The target is a hydrolase from Rhodomicrobium.

Target sequence: MPSNEASEPLAIPAALSAVRYVARSIPGCAGSIALHGANCQRFAYAVIRHYGCEIADFRSSELWADEVFTQHVNEIEPLDLLFFNRESETYGAHVGVYMGAGLVAHLAKHVGTPTLWTLADFAARPEYANLIGAKRPIRRAAQPSKTVGSV

Starting nanobody, numbered sequentially along its chain: EVQLQASGGGFVQPGGSLRLSCAASGATFSTNIMGWFRQAPGKEREFVSAIILSRNSFHYYADSVKGRFTISRDNSKNTVYLQMNSLRAEDTATYYCAWLRGGGGIDKVAYWGQGTQVTVSS

Computed backbone of the complex, before any changes:
Amino acid sequence: MPSNEASEPLAIPAALSAVRYVARSIPGCAGSIALHGANCQRFAYAVIRHYGCEIADFRSSELWADEVFTQHVNEIEPLDLLFFNRESETYGAHVGVYMGAGLVAHLAKHVGTPTLWTLADFAARPEYANLIGAKRPIRRAAQPSKTVGSV
Amino acid sequence: EVQLQASGGGFVQPGGSLRLSCAASGATFSTNIMGWFRQAPGKEREFVSAIILSRNSFHYYADSVKGRFTISRDNSKNTVYLQMNSLRAEDTATYYCAWLRGGGGIDKVAYWGQGTQVTVSS
């Protein structure tokens, strides 16, 4: 079975492909990100929720400290949340989702819409040059995401 | 300029093990990615594994090798290894060490090493 032996990266969900970057649209804000946009974290959580992961509406430092919904990992696998910053600070870190095959889905202010970057693309930019951590979702939703607003 | 020297290839029976080494020389690096690709005859070169050279090391694998191959780095930070266990005939390929240097939207290799042949046959 070729598909069982070859890895295909996950795709950015079609429902999320036109989300715009909006800095104040952080995790926990009301409304659909399709209508209101999202910051990098809110977008990342929508992606992993689309793929069946459960996660609370953490800010960066809360996500880093969390051990209920996520765990720290060093072997990166699809749906892991990746933290990037200029240095080692978790506050204000840029968050993306590893999609497989060296690709990271993310929503960044200077790009404005969702895109897939390689890990090397992040390493080439000073503001993202330090991959400071990887957090693996360890809880699966009992049912799929129930509303567009969850996205 | 970075130069990459891959070694450790050879002939092995199915189920056997080999350890590949890739020594890097040249420019000093702080935040780069080293990896392994392979190319079987008549096929396109495919990704095998990579290790991310940040303050903490992170790594990832192609699905076809996960659980069987382990990428690691010498603390000297200029040598990367690929431990290949439970080898199968379909792992037969020329293995290339690579240094990745990102450029917008493209998974680009900045430097390729010379290949080392791995042959798995009974």

All structures and binding outcomes here are computed predictions, with no experimental measurements behind them.

In the binder's CDR2 loop, Ser57 makes a backbone hydrogen bond to target Asn74. How does S57E rate as a change to binding?

Prediction: Harmful, most likely. Glu57 only grazes Asn74, and its neighbours loosen too: binder Phe58 loses target Ala134, and binder His59 stops resting against Asn74. A negative charge may be unwelcome near a stretch of target that carries Glu75 and Glu77. Ser57 stays.

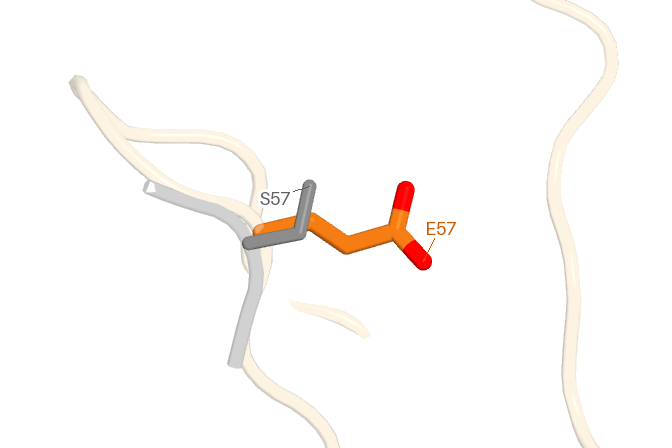
S57E, with no target residue near enough to draw; close-ups show the old side chain in gray, the new one in orange and target residues in blue. Only one of the repeated predictions is pictured each time, with dashes for its possible hydrogen bonds; the text follows the consensus of the predictions, so the two can differ.

Binder Ile33, in CDR1, sits against target Leu119 and Ala120. In CDR3, Gly102 brushes target Ala120, Asp121 and Ala124, while Ile106 has no lasting contact. Does the I33D/G102R/I106V mutant retain less affinity than the starting design?

Prediction: Yes, far less. The mutant has no dependable binding position and is dropped. Putting aspartate against a nonpolar patch is a plausible cause, but the effects of the three mutations cannot be separated.

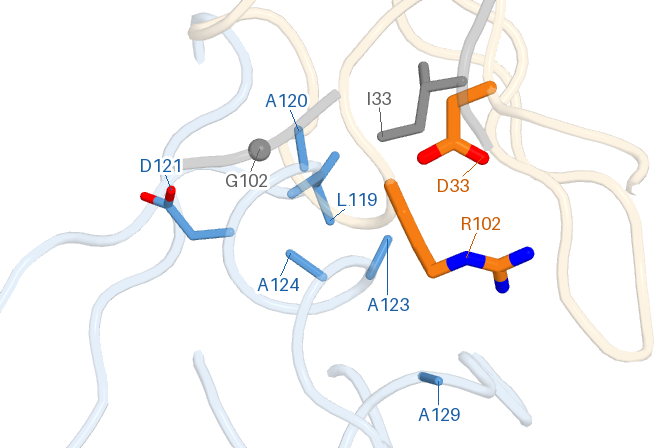
G102R and I33D laid onto the earlier design's pose, with target Leu119, Ala120, Asp121 and Ala124.

What happens to binding if G102K alone replaces the binder glycine that skims target Ala120, Asp121 and Ala124?

Prediction: Binding decreases. Lys102 does settle against Ala124, so the contacts do not explain the loss. The loop may depend on glycine's freedom to bend, and Gly102 is kept.

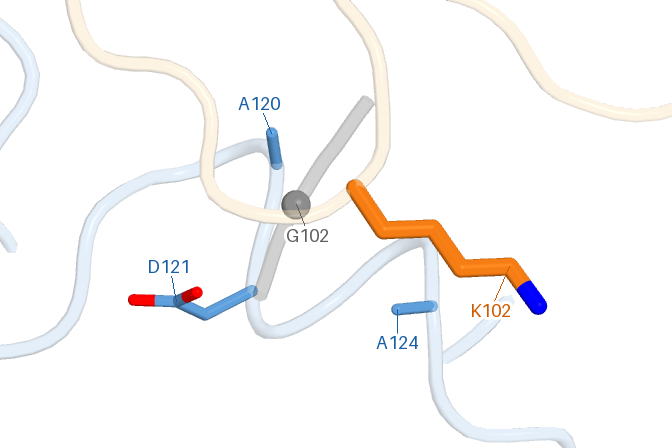
G102K beside target Ala120, Asp121 and Ala124.

Binder Ser54, in CDR2, lightly touches target Asn130 and Leu131. How would you rate S54F?

Prediction: Very harmful, most likely. The complex can no longer be modelled with confidence. A phenyl ring is probably too bulky for the space that serine occupies, and the starting design stands.

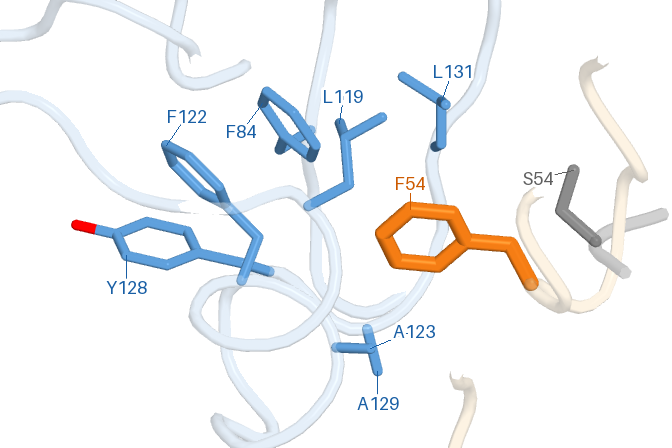
S54F among target Phe84, Leu119, Phe122, Tyr128 and Leu131.

Binder Ile33 lies on target Leu119 and Ala120, binder Arg55 hydrogen-bonds to target Ser88, and the backbone of binder Gly105 bonds to target Asp121. Does I33A/R55G/G105A hold less affinity than the starting design?

Prediction: Yes, much less. No reliable arrangement of the two proteins emerges, and the mutant is set aside. Less nonpolar surface at 33, the missing arginine side chain and a more restricted CDR3 backbone could each contribute.

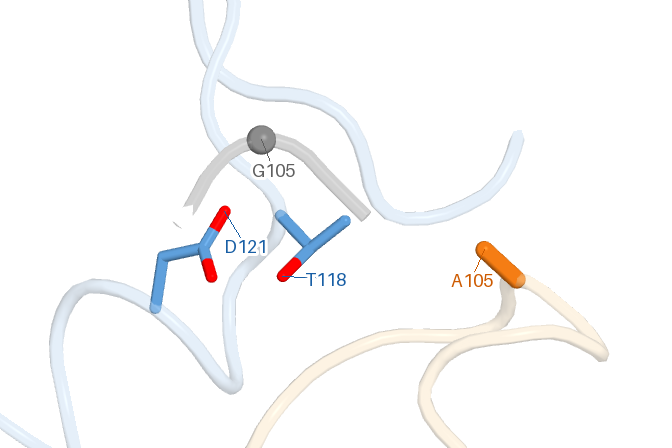
G105A laid onto the earlier design's pose, near target Thr118 and Asp121.

Suppose G104V is introduced in CDR3, where the binder's glycine just reaches target Asp121. What happens to binding?

Prediction: Binding falls sharply. The binder's placement becomes uncertain. The flanking Gly103 and Gly105 both offer their backbones to Asp121, and a branched side chain between them may distort that turn. Gly104 remains.

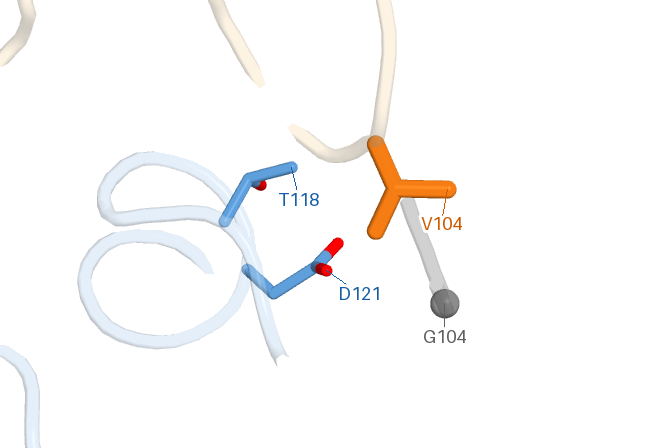
G104V laid onto the earlier design's pose, near target Thr118 and Asp121.

How does I33V rate, given that binder Ile33 rests on target Leu119 and Ala120?

Prediction: Beneficial, most likely. Val33 keeps both partners, while binder Ser54 now nestles against target Leu131 and binder Phe58 gains target Ile132. Trimming one carbon while staying nonpolar may let CDR2 seat more closely. This mutant becomes the best design so far.

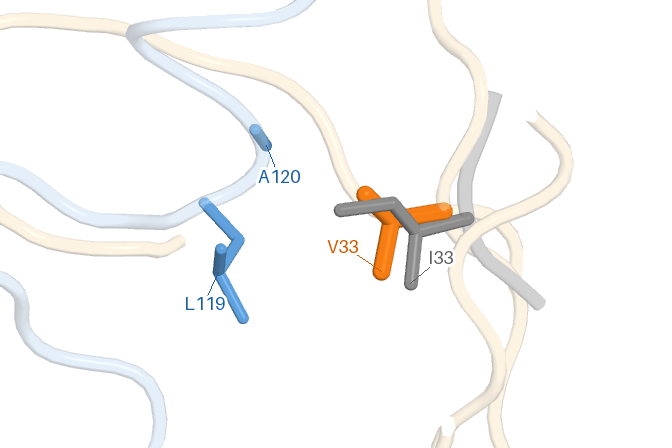
I33V beside target Leu119 and Ala120.

Binder Phe58, in CDR2, is surrounded by target Asn74, Ile76, Leu131, Ile132, Gly133 and Ala134. Does the F58L mutant retain less affinity than the best design so far?

Prediction: Yes, it retains far less. With leucine, no convincing bound structure is found. Being hydrophobic is apparently not enough here, and the broad, flat ring may be needed to fill this largely nonpolar site. Phe58 is retained.

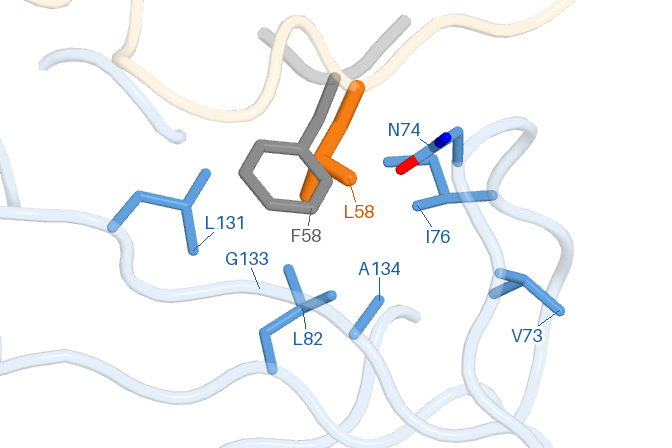
F58L among target Asn74, Ile76, Leu131, Gly133 and Ala134.

Binder Val33 contacts target Leu119 and Ala120. Binder Ser54 lies against target Leu131 and hydrogen-bonds to its backbone, and binder Ser57 bonds to target Asn74. What happens to binding with V33E/S54T/S57R?

Prediction: Binding drops steeply. The mutant cannot be placed reliably and is discarded. As in the mutant containing I33D, an acid facing a nonpolar patch is suspect, though the added bulk at 54 or 57 could also be responsible.

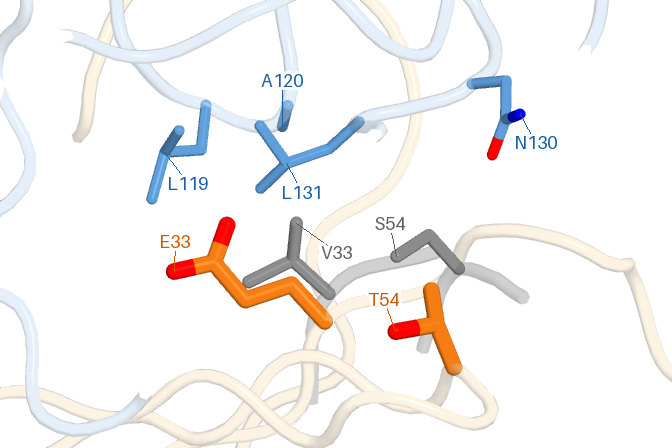
V33E and S54T with target Leu119, Ala120, Asn130 and Leu131.

With Val33 in the binder, and its Ser54 tucked against target Leu131 and bonded to that residue's backbone, how does S54F rate now?

Prediction: Strongly harmful, most likely. This time Phe54 finds a place against target Ala129, Asn130 and Leu131, but it has no hydroxyl to bond with, and binder Ser57 loses its bond to target Asn74. The ring seems to gain its contacts by shifting the rest of CDR2. Ser54 stays.

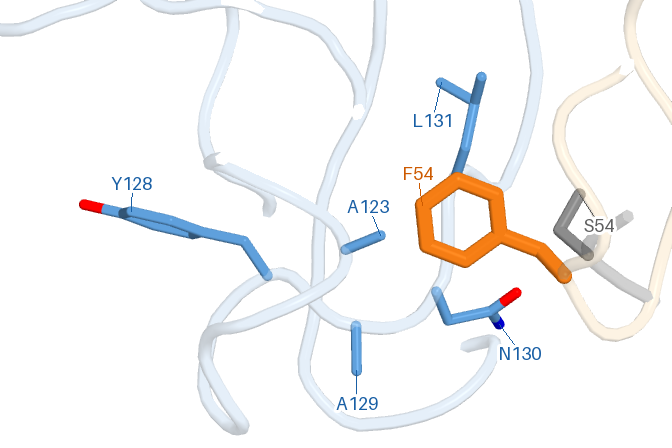
S54F with target Ala123, Tyr128, Ala129, Asn130 and Leu131.

Binder Ile106, in CDR3, now makes glancing contact with target Thr118. Does the I106S mutant have less affinity than the best design so far?

Prediction: No, it holds more. Ser106 only brushes target Thr118 and Asp121, while Asp63 in the binder's framework gains a hydrogen bond to target Ser7. A small polar residue may suit a position where isoleucine had little to bury itself against. I106S is carried forward with I33V.

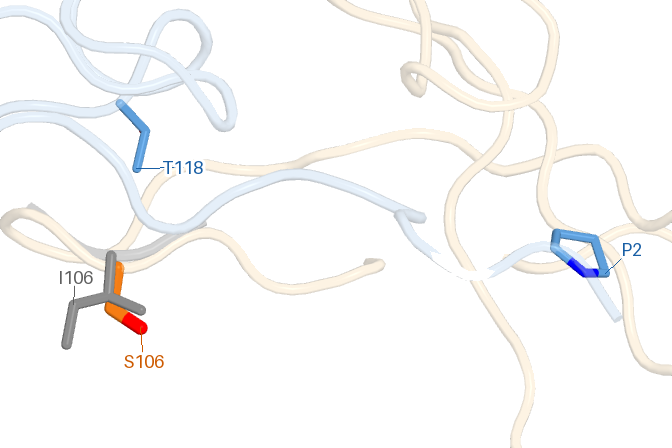
I106S near target Pro2 and Thr118.

If S57D replaces the binder serine whose backbone bonds to target Asn74, what happens to binding?

Prediction: Binding weakens. Asp57 preserves that bond, but binder Ser54 trades its packing against target Leu131 for a hydrogen bond to target Asn130. Both acids have now fared worse than serine, which suggests that negative charge suits this position poorly. The mutation is not kept.

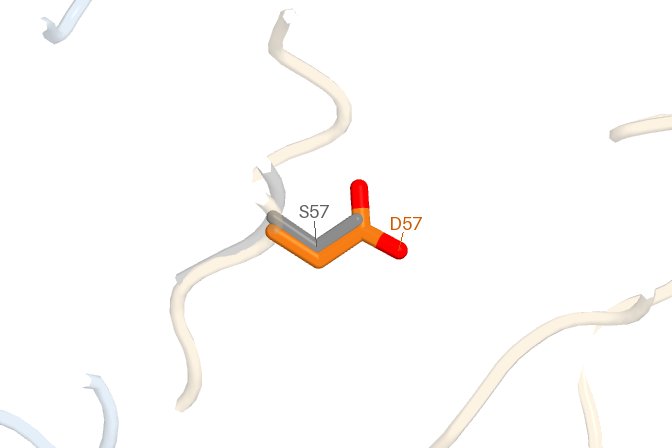
S57D, with no target residue near enough to draw.

Binder Arg101, in CDR3, is only in faint contact with target Ala120. How would you rate R101E?

Prediction: Probably harmful. Glu101 touches Ala120 just as faintly, but binder Thr31 loses a hydrogen bond to the backbone of target Ala129, and binder Tyr60 comes away from target Ile76. The cost looks indirect, perhaps through a change in how the loops sit. The best design so far is unchanged.

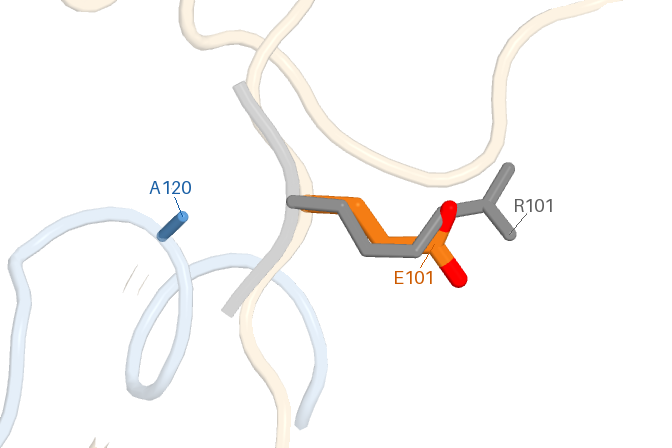
R101E beside target Ala120.

Binder Ser57 bonds to target Asn74, binder Arg101 grazes target Ala120, and binder Ser106 skims target Thr118 and Asp121. Does S57D/R101E/S106I retain less affinity than the best design so far?

Prediction: Yes, far less. Asp57 and Glu101 keep those contacts, while Ile106 has no stable partner. Elsewhere, binder Thr31 loses its bond to target Ala129, and binder Ser54 and Tyr60 no longer press against target Leu131 and Ile76, respectively. Each new residue was the poorer option in a single comparison, so their costs plausibly accumulate. The mutant is dropped.

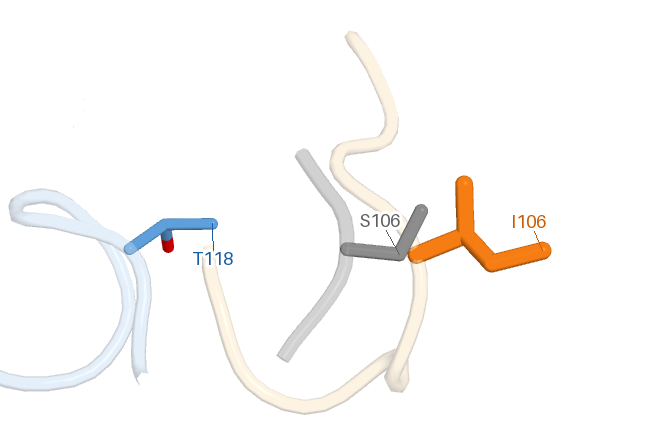
S106I near target Thr118.

Binder His59, in CDR2, pairs backbone to backbone with target Asn74 and Ile76 and leans on Asn74 and Glu75. In CDR3, Arg101 grazes target Ala120, and Asp107 both touches and hydrogen-bonds to target Thr118. What happens to binding with H59Y/R101E/D107L?

Prediction: Binding increases. Tyr59 keeps histidine's contacts, Glu101 still grazes Ala120, and Leu107 only just reaches Thr118, so the contacts offer no clear explanation. Since R101E alone was unfavorable, the gain probably comes from one or both of the others. All three mutations are carried forward.

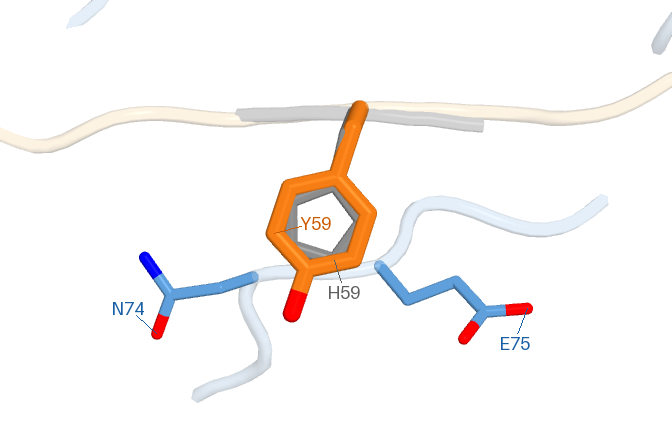
H59Y beside target Asn74 and Glu75.

Binder Ser54 still fits against target Leu131 and bonds to its backbone. How does S54K rate?

Prediction: Very harmful, most likely. Lys54 manages only a light touch on target Ala129, while binder Ile52 loses target Leu119 and binder Tyr60 loses target Ile76. Lysine and phenylalanine differ greatly in chemistry, so their shared penalty points to excess size or the missing hydroxyl. Ser54 is kept.

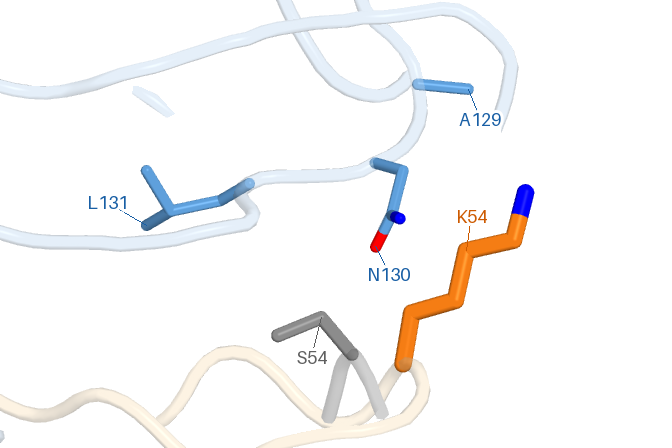
S54K with target Ala129, Asn130 and Leu131.

Binder Leu107 has only marginal contact with target Thr118. Does the L107D mutant, which restores the original aspartate, retain less affinity than the best design so far?

Prediction: Yes, it retains less. Asp107 sits more firmly against Thr118, so closeness does not account for the result. Its charge may be unfavorable near target Asp121 or the binder's own Glu101. This comparison supports leucine in the present background, though it leaves the contribution of Tyr59 unresolved. Leu107 stays.

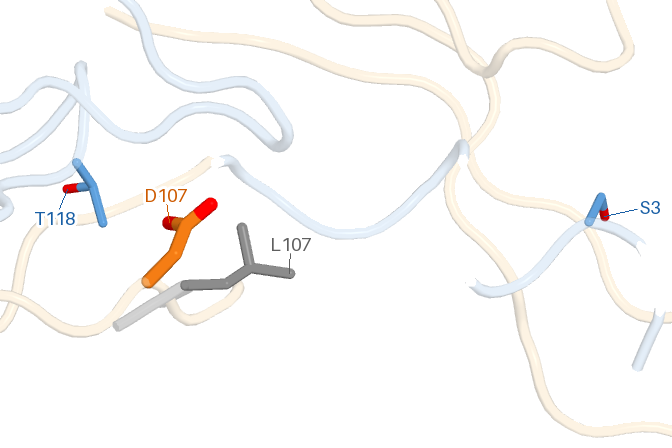
L107D near target Ser3 and Thr118.

Which design comes out best overall?

It is I33V/H59Y/R101E/I106S/D107L, which is predicted to bind far better than the starting nanobody and has a confidently modelled interface.

Its sequence: EVQLQASGGGFVQPGGSLRLSCAASGATFSTNVMGWFRQAPGKEREFVSAIILSRNSFYYYADSVKGRFTISRDNSKNTVYLQMNSLRAEDTATYYCAWLEGGGGSLKVAYWGQGTQVTVSS

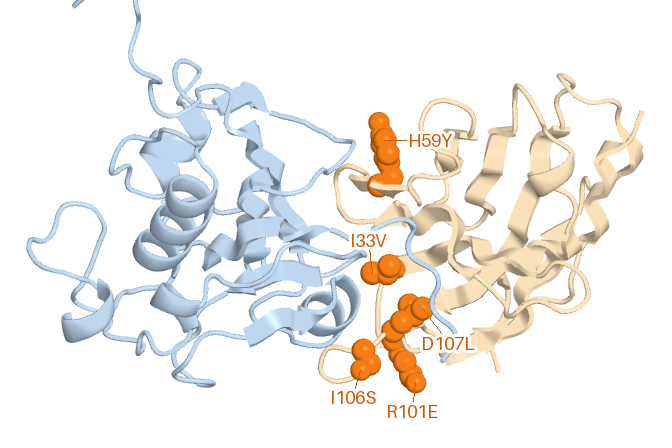
The whole final complex, with the target in pale blue, the binder in pale orange and the side chains that differ from the start as orange spheres.

What does this target want from a binder?

The predictions favor an interface built around CDR2. Binder Phe58 supplies an aromatic ring for the site lined by target Ile76 and Leu131 through Ala134, and binder Ser54 supplies a small hydroxyl side chain for the Leu131 backbone. The backbones of binder Ser57 and Tyr59 fasten to the target loop running from Asn74 to Ile76. Binder Ile52 and Tyr60 cover target Leu119, and binder Lys66 forms a salt bridge with target Glu77, though these positions were never varied.

Around that core, the predictions favor a compact nonpolar residue at binder position 33, with valine ahead of isoleucine against target Ala120. In CDR3 they favor glycines from 102 to 105, with the backbone of 103 to 105 holding target Asp121, followed by serine at 106 and leucine at 107. Glu101 is present but shows no benefit of its own.

On the binder, the predictions argue against bulk at 54, leucine in place of the ring at 58, and added side chains at 102 or 104. They also disfavor acids at 57 and 107, and possibly at 33, where acids appeared only alongside other mutations. A new contact is not enough to raise predicted affinity, particularly if it disturbs the bonds and packing already in place.